# Fitting a nanobody to a strand and helix of thymidine kinase

A tyrosine on a strand of thymidine kinase offers a binder both a ring to pack against and a backbone to pair with. The starting nanobody lays CDR3 along this strand, while CDR1 and CDR2 meet a nearby helix. All structures and binding effects described here are computed, not measured.

Target: MNSSSAILTVICGPMKSGKSKELFSIIDRLNYQKIKYIIFKPKIDSRNENTISSRYYSQSNEAIIIDEQNPQEILNYIPENSLEPLTTLIDEAHFFSSELISVVKSLLSKEVNVIISGLDLDANMKTFGPMGDLLALSNKIKKLNSVCERCYNVANFSALKDSQQSFEKDNILVGNEQYIVLCRNCYLRHTQKC

Starting nanobody: QVQLVESGGGLVQAGGSLRLSCAASGSTFRYVEEGWYRQAPGKERELVAAIKRFGGTTYADSVKGRFTISRDNAKNTVYLQMNSLKPEDTAVYYCNFVVGSFIGYSAQPKSYWGKGTPVTVSS

Computed backbone of the complex, before any changes:
């Protein structure tokens, strides 16, 4: 009987689109299927507290924390000769460096299934980190939607809440601004209204 | 299932050197990181040095340039070379191994600790 090739699945969408709920549903199914799995998340705050939990676990879901600048560390957790099914889940993948792309290719070549979750677009409508290439490499895509915070239609775009003045400002250095999720029309009005 | 045995502690004069060893016994796989922590009386345990499977090292600022972590993979042993010791280095030193493990079907990094080896640096 031929075994199928390992598959890459990407779950993407804006904030508040239900990506976490989708991941929990997948984890529940893996448990019912008796498939071993490993969950990875990027280290968003590098100022750790010198405790084992702050270095290796998130406080929920027992996800393994990986330095986003060193995604190759994911391979430390993979058996060298895995003869049983293994699935990796990589949450918030948009924060990882582009080296994640080669890590994912390596996992797939080892017949390890990969599920990616993350933001597909940044606030400027450009692909976020490695997500564009990961989407192109994927076998399956689940693009989730949110609700526009202005008009309540289907929304796929994030914008900074700051209104622009009569001169457009490029907000490339602002990392902590609150975001608003908008449909395409409201996004265009929001980013061009100044 | 994994047992860690530290050695090499003791009493030393300020300016002196010690080499701590931590040997792992039992079946282990998927080593992720090995390291040393210390705890002085009345203080919280702190990371001293760590070494990752692929060779990256981390040091506490207070020991940089004086302490060196290294590993012998064949012996499952990690070392801490401590030079230019100061009285504030006085503590119980604990080794720590982090390995991959599964609880049910979920991967859980599992942390193993040694019993500790006391180091006293006299002035």
């Amino acid at each position: 009987m031929n075994s199928s090739s390992a598959i890459l699945t990407v779950i993407c969408g804006p904030m508040k689109s239900g990506k976490s709920k989708e991941l929990f549903s997948i984890i529940d199914r893996l448990n019912y299927q008796k498939i071993k799995y490993i969950i990875f998340k990027p280290k968003i705050d590098s100022r750790n507290e010198n405790t084992i939990s702050s270095r290796y676990y998130s406080q929920s879901n027992e996800a393994i924390i990986i330095d986003e600048q060193n995604p190759q560390e994911i391979l430390n957790y993979i058996p060298e000769n895995s003869l049983e099914p293994l699935t990796t889940l990589i949450d918030e993948a948009h924060f990882f460096s582009s080296e994640l792309i080669s890590v994912v290719k390596s996992l797939l070549s080892k017949e390890v299934n990969v599920i990616i979750s993350g933001l597909d677009l940044d606030a400027n409508m450009k692909t976020f980190g490695p997500m564009g290439d990961l989407l192109a490499l994927s076998n399956k895509i689940k693009k989730l939607n949110s609700v526009c915070e202005r008009c309540y239609n289907v929304a796929n775009f994030s914008a900074l809440k700051d209104s622009q003045q009569s001169f457009e400002k490029d907000n490339i250095l602002v990392g902590n601004e609150q975001y608003i999720v908008l449909c395409r029309n409201c996004y265009l009005r929001h980013t061009q209204k100044c | 299932q994994v047992q860690l045995v530290e050695s090499g502690g003791g009493l030393v004069q300020a300016g002196g050197s010690l080499r701590l060893s931590c040997a792992a016994s039992g079946s282990t796989f998927r080593y992720v990181e090995e390291g040393w922590y210390r705890q002085a009386p009345g203080k919280e345990r702190e990371l001293v040095a760590a070494i990752k499977r692929f060779g990256g090292t981390t040091y506490a600022d207070s020991v940089k340039g004086r302490f060196t972590i290294s590993r012998d993979n064949a012996k499952n042993t990690v070392y801490l070379q401590m030079n230019s010791l100061k009285p504030e280095d006085t503590a119980v030193y604990y080794c720590n191994f982090v390995v991959g493990s599964f609880i049910g079907y979920s991967a859980q990094p599992k942390s193993y600790w040694g019993k500790g080896t006391p180091v006293t640096v006299s002035s």

Numbering is sequential along each chain, not by an antibody scheme. The target tyrosine is Tyr37, and its backbone hydrogen-bonds to those of binder Tyr105 and Ala107. Every mutation is in the binder, and each variant is built on and compared with the best design so far.

## The strand and its flanks

The first variant, K52Q with F102L, is disfavored by the calculation. Binder Lys52 had formed a salt bridge with target Glu73, and binder Phe102 had rested on target Lys36 and Ile38. No reliable pose emerges, so we can only infer that the lost charge or ring matters.

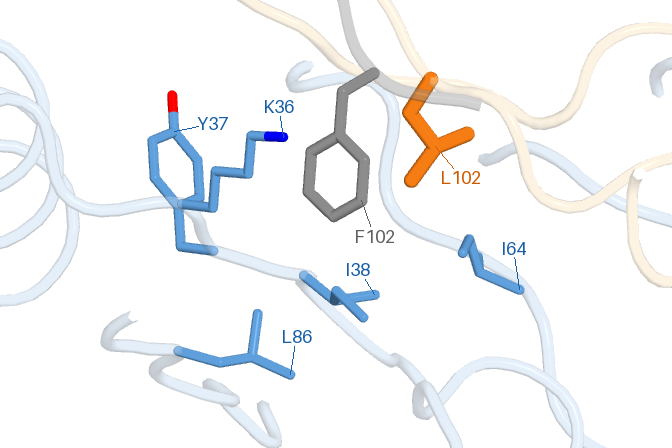
F102L overlaid on the earlier pose, with the old side chain gray, the new one orange, and target Lys36, Tyr37 and Ile38 blue. The close-ups each come from a single predicted structure, whose polar contacts are dashed; the text goes by what most predictions agree on, which may be fewer bonds.

Pairing F102L with S106T also lowers predicted affinity. Threonine adds a branch where serine touched target Tyr37. The shared leucine is a suspect, but it is not isolated and the new contacts are uncertain.

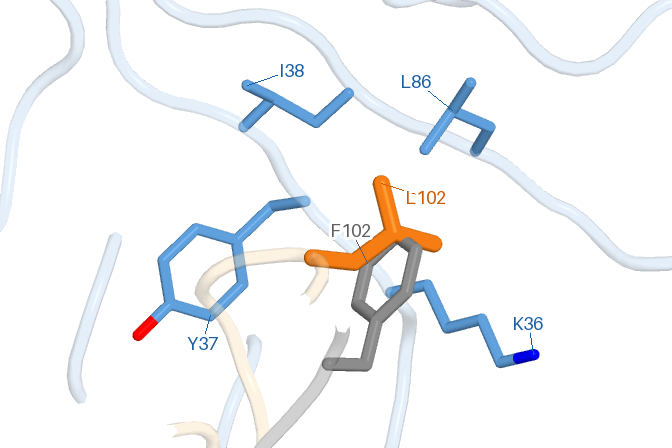
F102L beside target Lys36, Ile38 and Leu86.

With R30L and Q108R, predicted affinity rises. Binder position 30 moves from target Pro79 to Asn76 and Glu80, while binder Phe29 takes over the proline. Binder Gln108 only grazed the target, whereas the longer arginine hydrogen-bonds to and lies against target Tyr57. Either mutation may be responsible, and both carry forward.

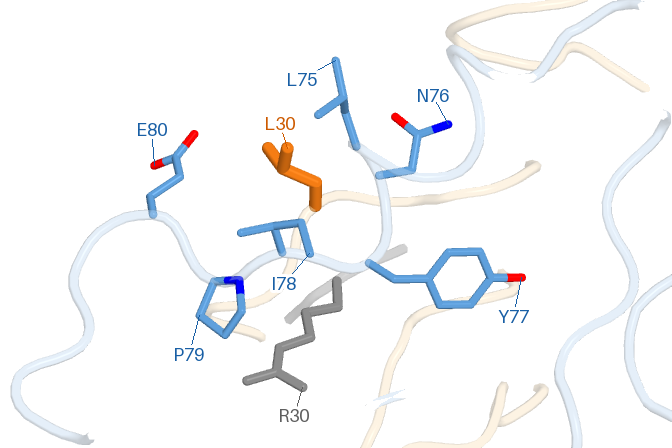
R30L near target Asn76, Pro79 and Glu80.

## CDR1, CDR2 and CDR3 around the site

V32E with E33V is expected to give a much weaker binder. Binder Val32 had sat against target Asn76 and Tyr77, while binder Glu33 made a salt bridge to target Arg55 and a hydrogen bond to Tyr56. The new pose is unresolved, but swapping nonpolar and charged groups plausibly mismatches both sites.

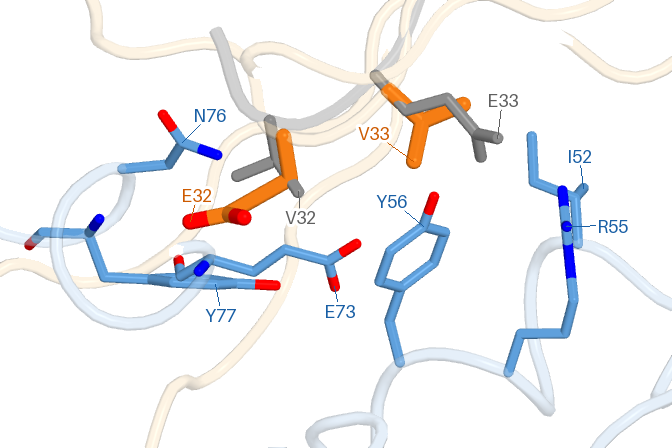
V32E and E33V overlaid on the earlier pose near target Arg55, Tyr56 and Tyr77.

Together, Y31P, R53L, G100S and F102L have a strongly negative predicted effect. Of the replaced residues, only Phe102 had substantial contacts, with target Lys36 and Leu86. Adding proline and removing glycine could also distort the loops, though no dependable structure shows this.

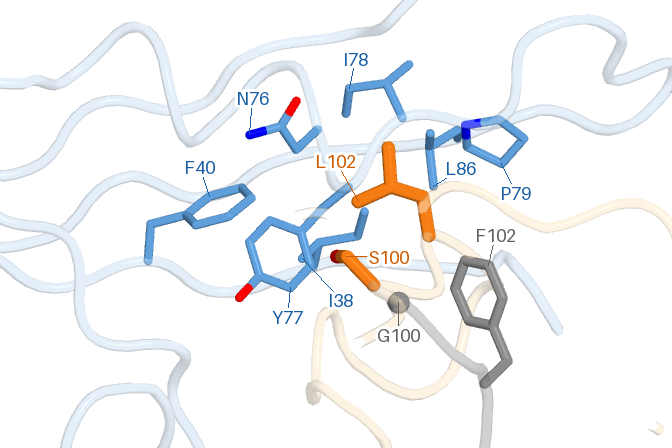
F102L and G100S overlaid on the earlier pose near target Ile38, Tyr77 and Leu86.

Predicted affinity falls sharply with R53Q and R108G. Binder Arg53 merely brushed target Asn76, but binder Arg108 held target Tyr57 in a way glycine, lacking a side chain, probably cannot. The variant's placement is uncertain.

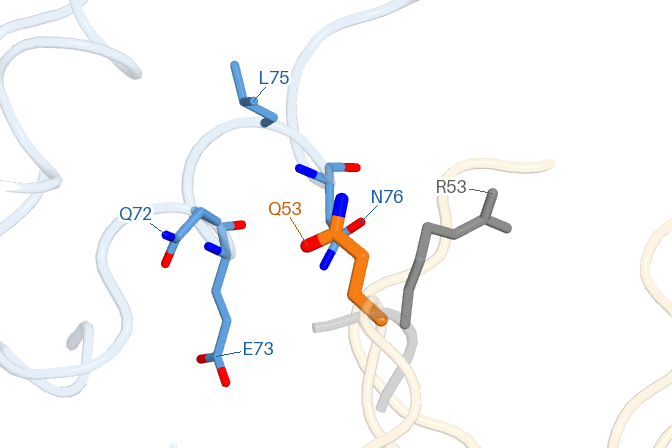
R53Q overlaid on the earlier pose near target Glu73 and Asn76.

F29Y with F102S is strongly disfavored by the calculation, which finds no convincing pose. The ring that met target Pro79 gains a hydroxyl, and a small, polar serine is unlikely to cover target Lys36 and Leu86 as phenylalanine did.

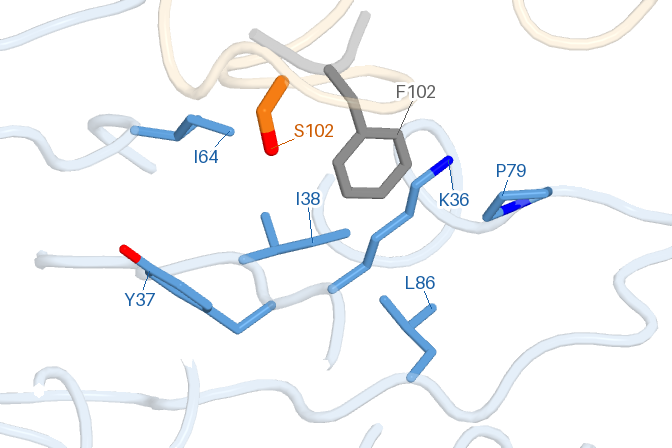
F102S overlaid on the earlier pose near target Lys36 and Leu86.

Combining F29Y with A107P is predicted to diminish binding greatly. Proline has no backbone NH, so it probably disrupts the pairing that binder Ala107 made with target Tyr37. The new contacts are unknown, and F29Y may contribute.

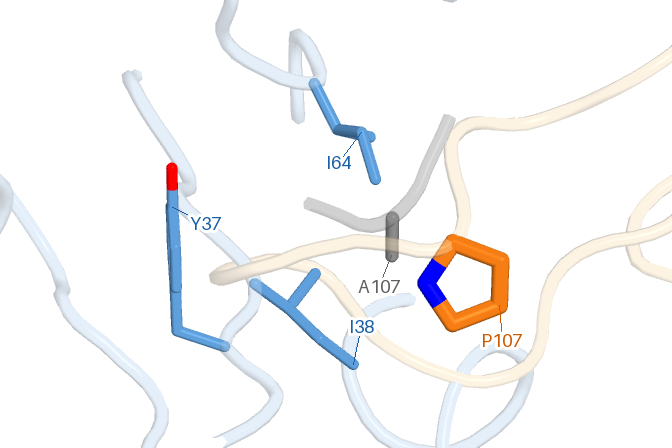
A107P overlaid on the earlier pose beside target Tyr37 and Ile38.

The variant with Y31H, F54T, V98G and R108E is expected to be a far weaker binder. It removes the ring that lay on target Gln72 and Asn76 and reverses the charge beside target Tyr57. The other replaced residues had little or no contact, but without a settled pose the causes remain unclear.

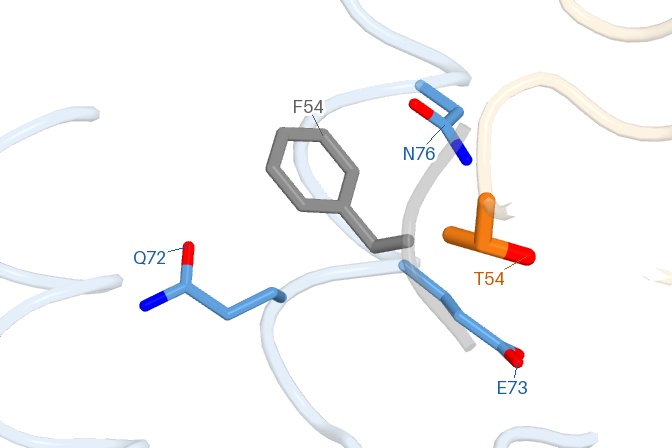
F54T near target Gln72, Glu73 and Asn76.

For T28S, E33R, R53K and F54L, the predicted effect is negative. The pose is uncertain, but arginine replaces the glutamate that paired with target Arg55, so repulsion is plausible. This could mask whatever the other mutations do.

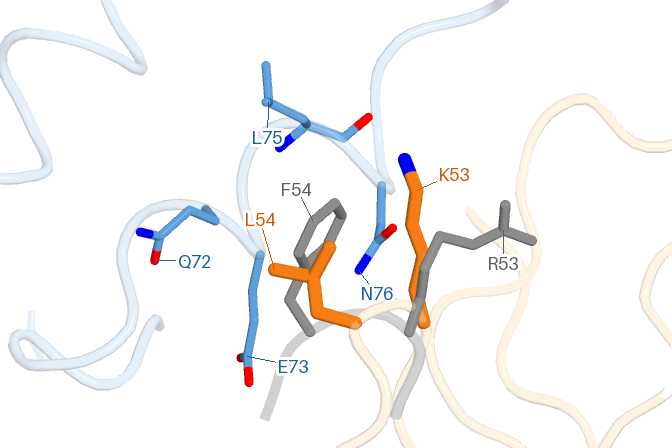
F54L and R53K overlaid on the earlier pose near target Leu75 and Asn76.

E33D with F54H lowers predicted affinity and leaves the geometry in doubt. Aspartate keeps the charge but may fall short of target Arg55, and histidine offers target Gln72 and Asn76 a smaller, more polar ring.

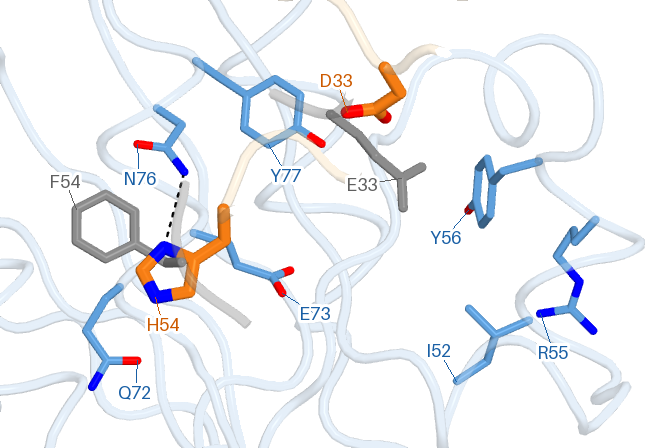
F54H and E33D with target Arg55, Tyr56, Gln72 and Asn76.

The calculation heavily disfavors E33Y with R53T. Tyrosine cannot supply the salt bridge to target Arg55, and threonine has little reach toward target Asn76. Both explanations are tentative, as the complex is not reliably modelled.

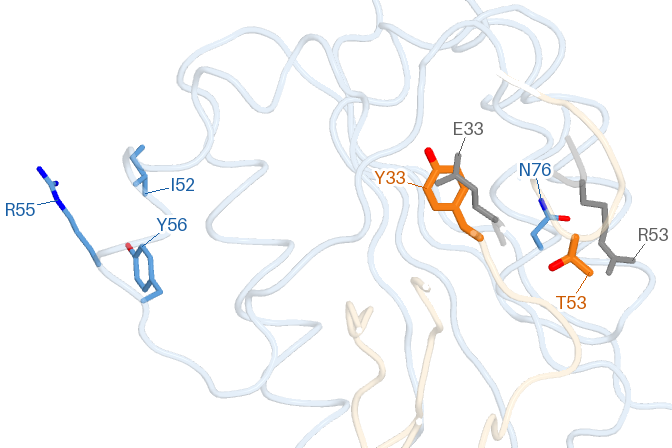
R53T and E33Y with target Arg55, Tyr56 and Asn76.

## The helix end and the nonpolar surface beside it

R53K, F54L, G100L and S106Q together are predicted to boost binding greatly. Where arginine only brushed target Asn76, binder Lys53 lies against target Asn76 and Glu80 and hydrogen-bonds to the backbone of Ile78. Binder Leu54 trades target Gln72 for Leu75, and its backbone hydrogen-bonds to target Asn76.

In CDR3, Leu100 spans target Ile38 and Tyr77, a nonpolar surface that glycine hardly reached. Binder Gln106 stays against target Tyr37 and adds a hydrogen bond to the backbone of Glu62. The same CDR2 mutations appeared in a disfavored variant earlier, which shows why a group's outcome cannot be assigned to each member. All four carry forward.

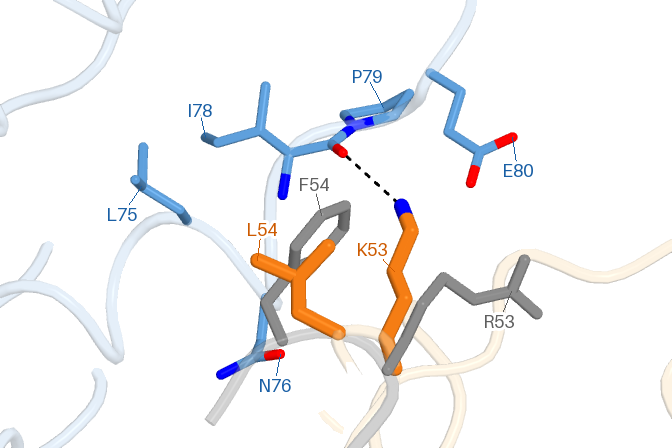
F54L and R53K near target Leu75, Asn76, Ile78 and Glu80, with the old binder overlaid on the new pose.

Adding Y31I and V98R has a positive predicted effect. Neither new side chain touches the target steadily, although valine had rested on target Tyr56, so local contacts do not explain the gain. Elsewhere, binder Lys53 now forms a salt bridge with target Glu80, and binder Arg108 hydrogen-bonds to the backbone of target Ser60. Both mutations are kept.

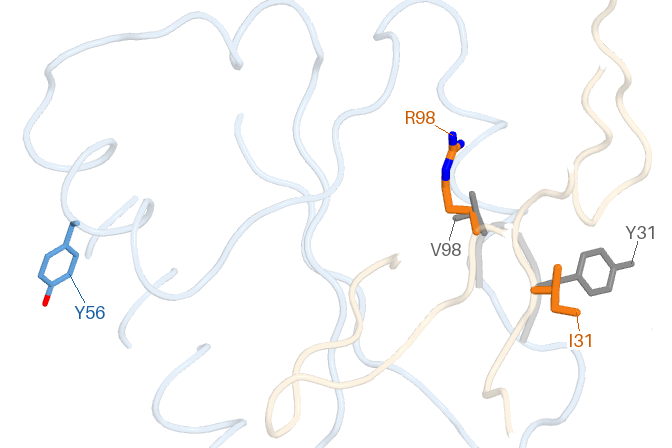
V98R and Y31I with target Tyr56.

F102Y with P109A leaves predicted affinity about the same. Binder Tyr102 keeps target Lys36 but loses Leu86, and binder Ala109 only skims target Ile64, where proline sat closely. Since every variant with leucine or serine at binder position 102 was disfavored, an aromatic ring may be what matters there. Neither mutation is kept.

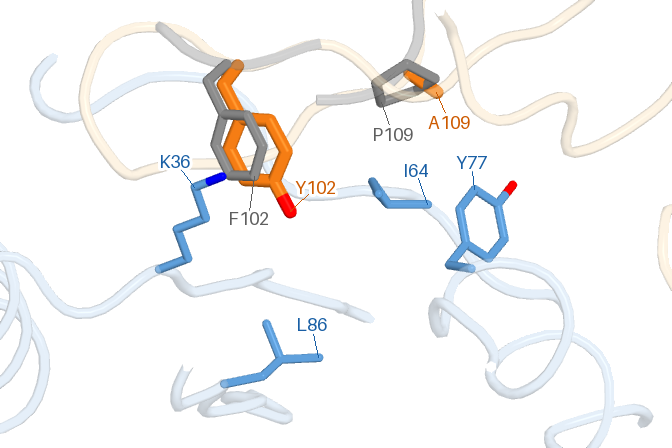
F102Y and P109A with target Lys36, Ile64 and Leu86.

With K53R and L100F, predicted affinity falls. Arginine retains the salt bridge to target Glu80 and adds hydrogen bonds to the target backbone at Leu75 and Asn76. Phenylalanine keeps target Tyr77 but leaves Ile38 for Pro79. That shift, or the lost contacts of binder Lys52 with target Asn76 and binder Arg108 with target Ser60, may outweigh the added bonds. The mutations are dropped.

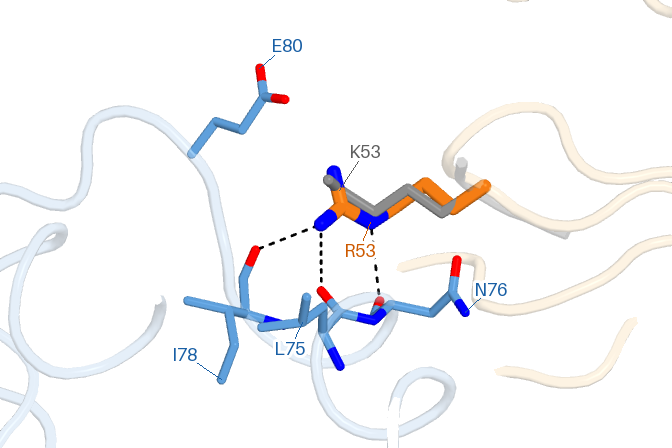
K53R near target Leu75, Asn76, Ile78 and Glu80.

## The whole interface

The best design overall carries R30L, Y31I, R53K, F54L, V98R, G100L, S106Q and Q108R. It has a confidently modelled interface and is expected to be a much stronger binder than the start.

Final nanobody: QVQLVESGGGLVQAGGSLRLSCAASGSTFLIVEEGWYRQAPGKERELVAAIKKLGGTTYADSVKGRFTISRDNAKNTVYLQMNSLKPEDTAVYYCNFRVLSFIGYQARPKSYWGKGTPVTVSS

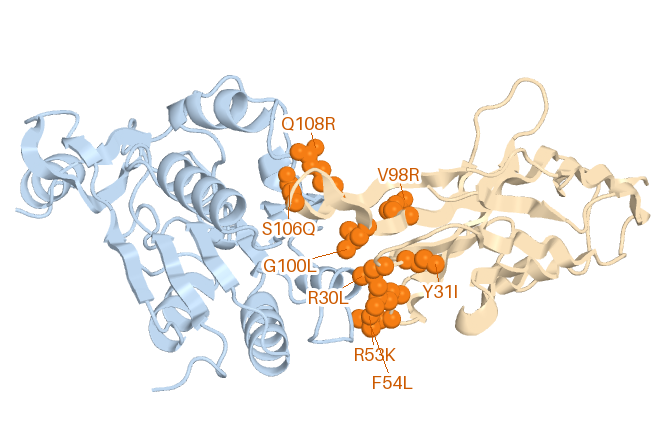
The final complex, with the target pale blue, the binder pale orange, and side chains that differ from the start as orange spheres.

Along the strand, the predictions favor backbone pairing of binder Tyr105 and Ala107 with target Tyr37, an aromatic residue at binder position 102 beside target Lys36, and leucine at 100 across target Ile38 and Tyr77. Long polar side chains at binder positions 106 and 108 reach the backbone of the neighboring target loop. Around the helix, the favored design has leucines at 30 and 54 for packing, and lysines at 52 and 53 facing target Glu73 and Glu80.

The predictions argue against binder proline at 107, leucine or serine at 102, and glycine or glutamate at 108. Every variant replacing binder Glu33 is also disfavored, although that residue is not among the final contacts. Because the mutations all came in groups, each of these preferences remains an inference.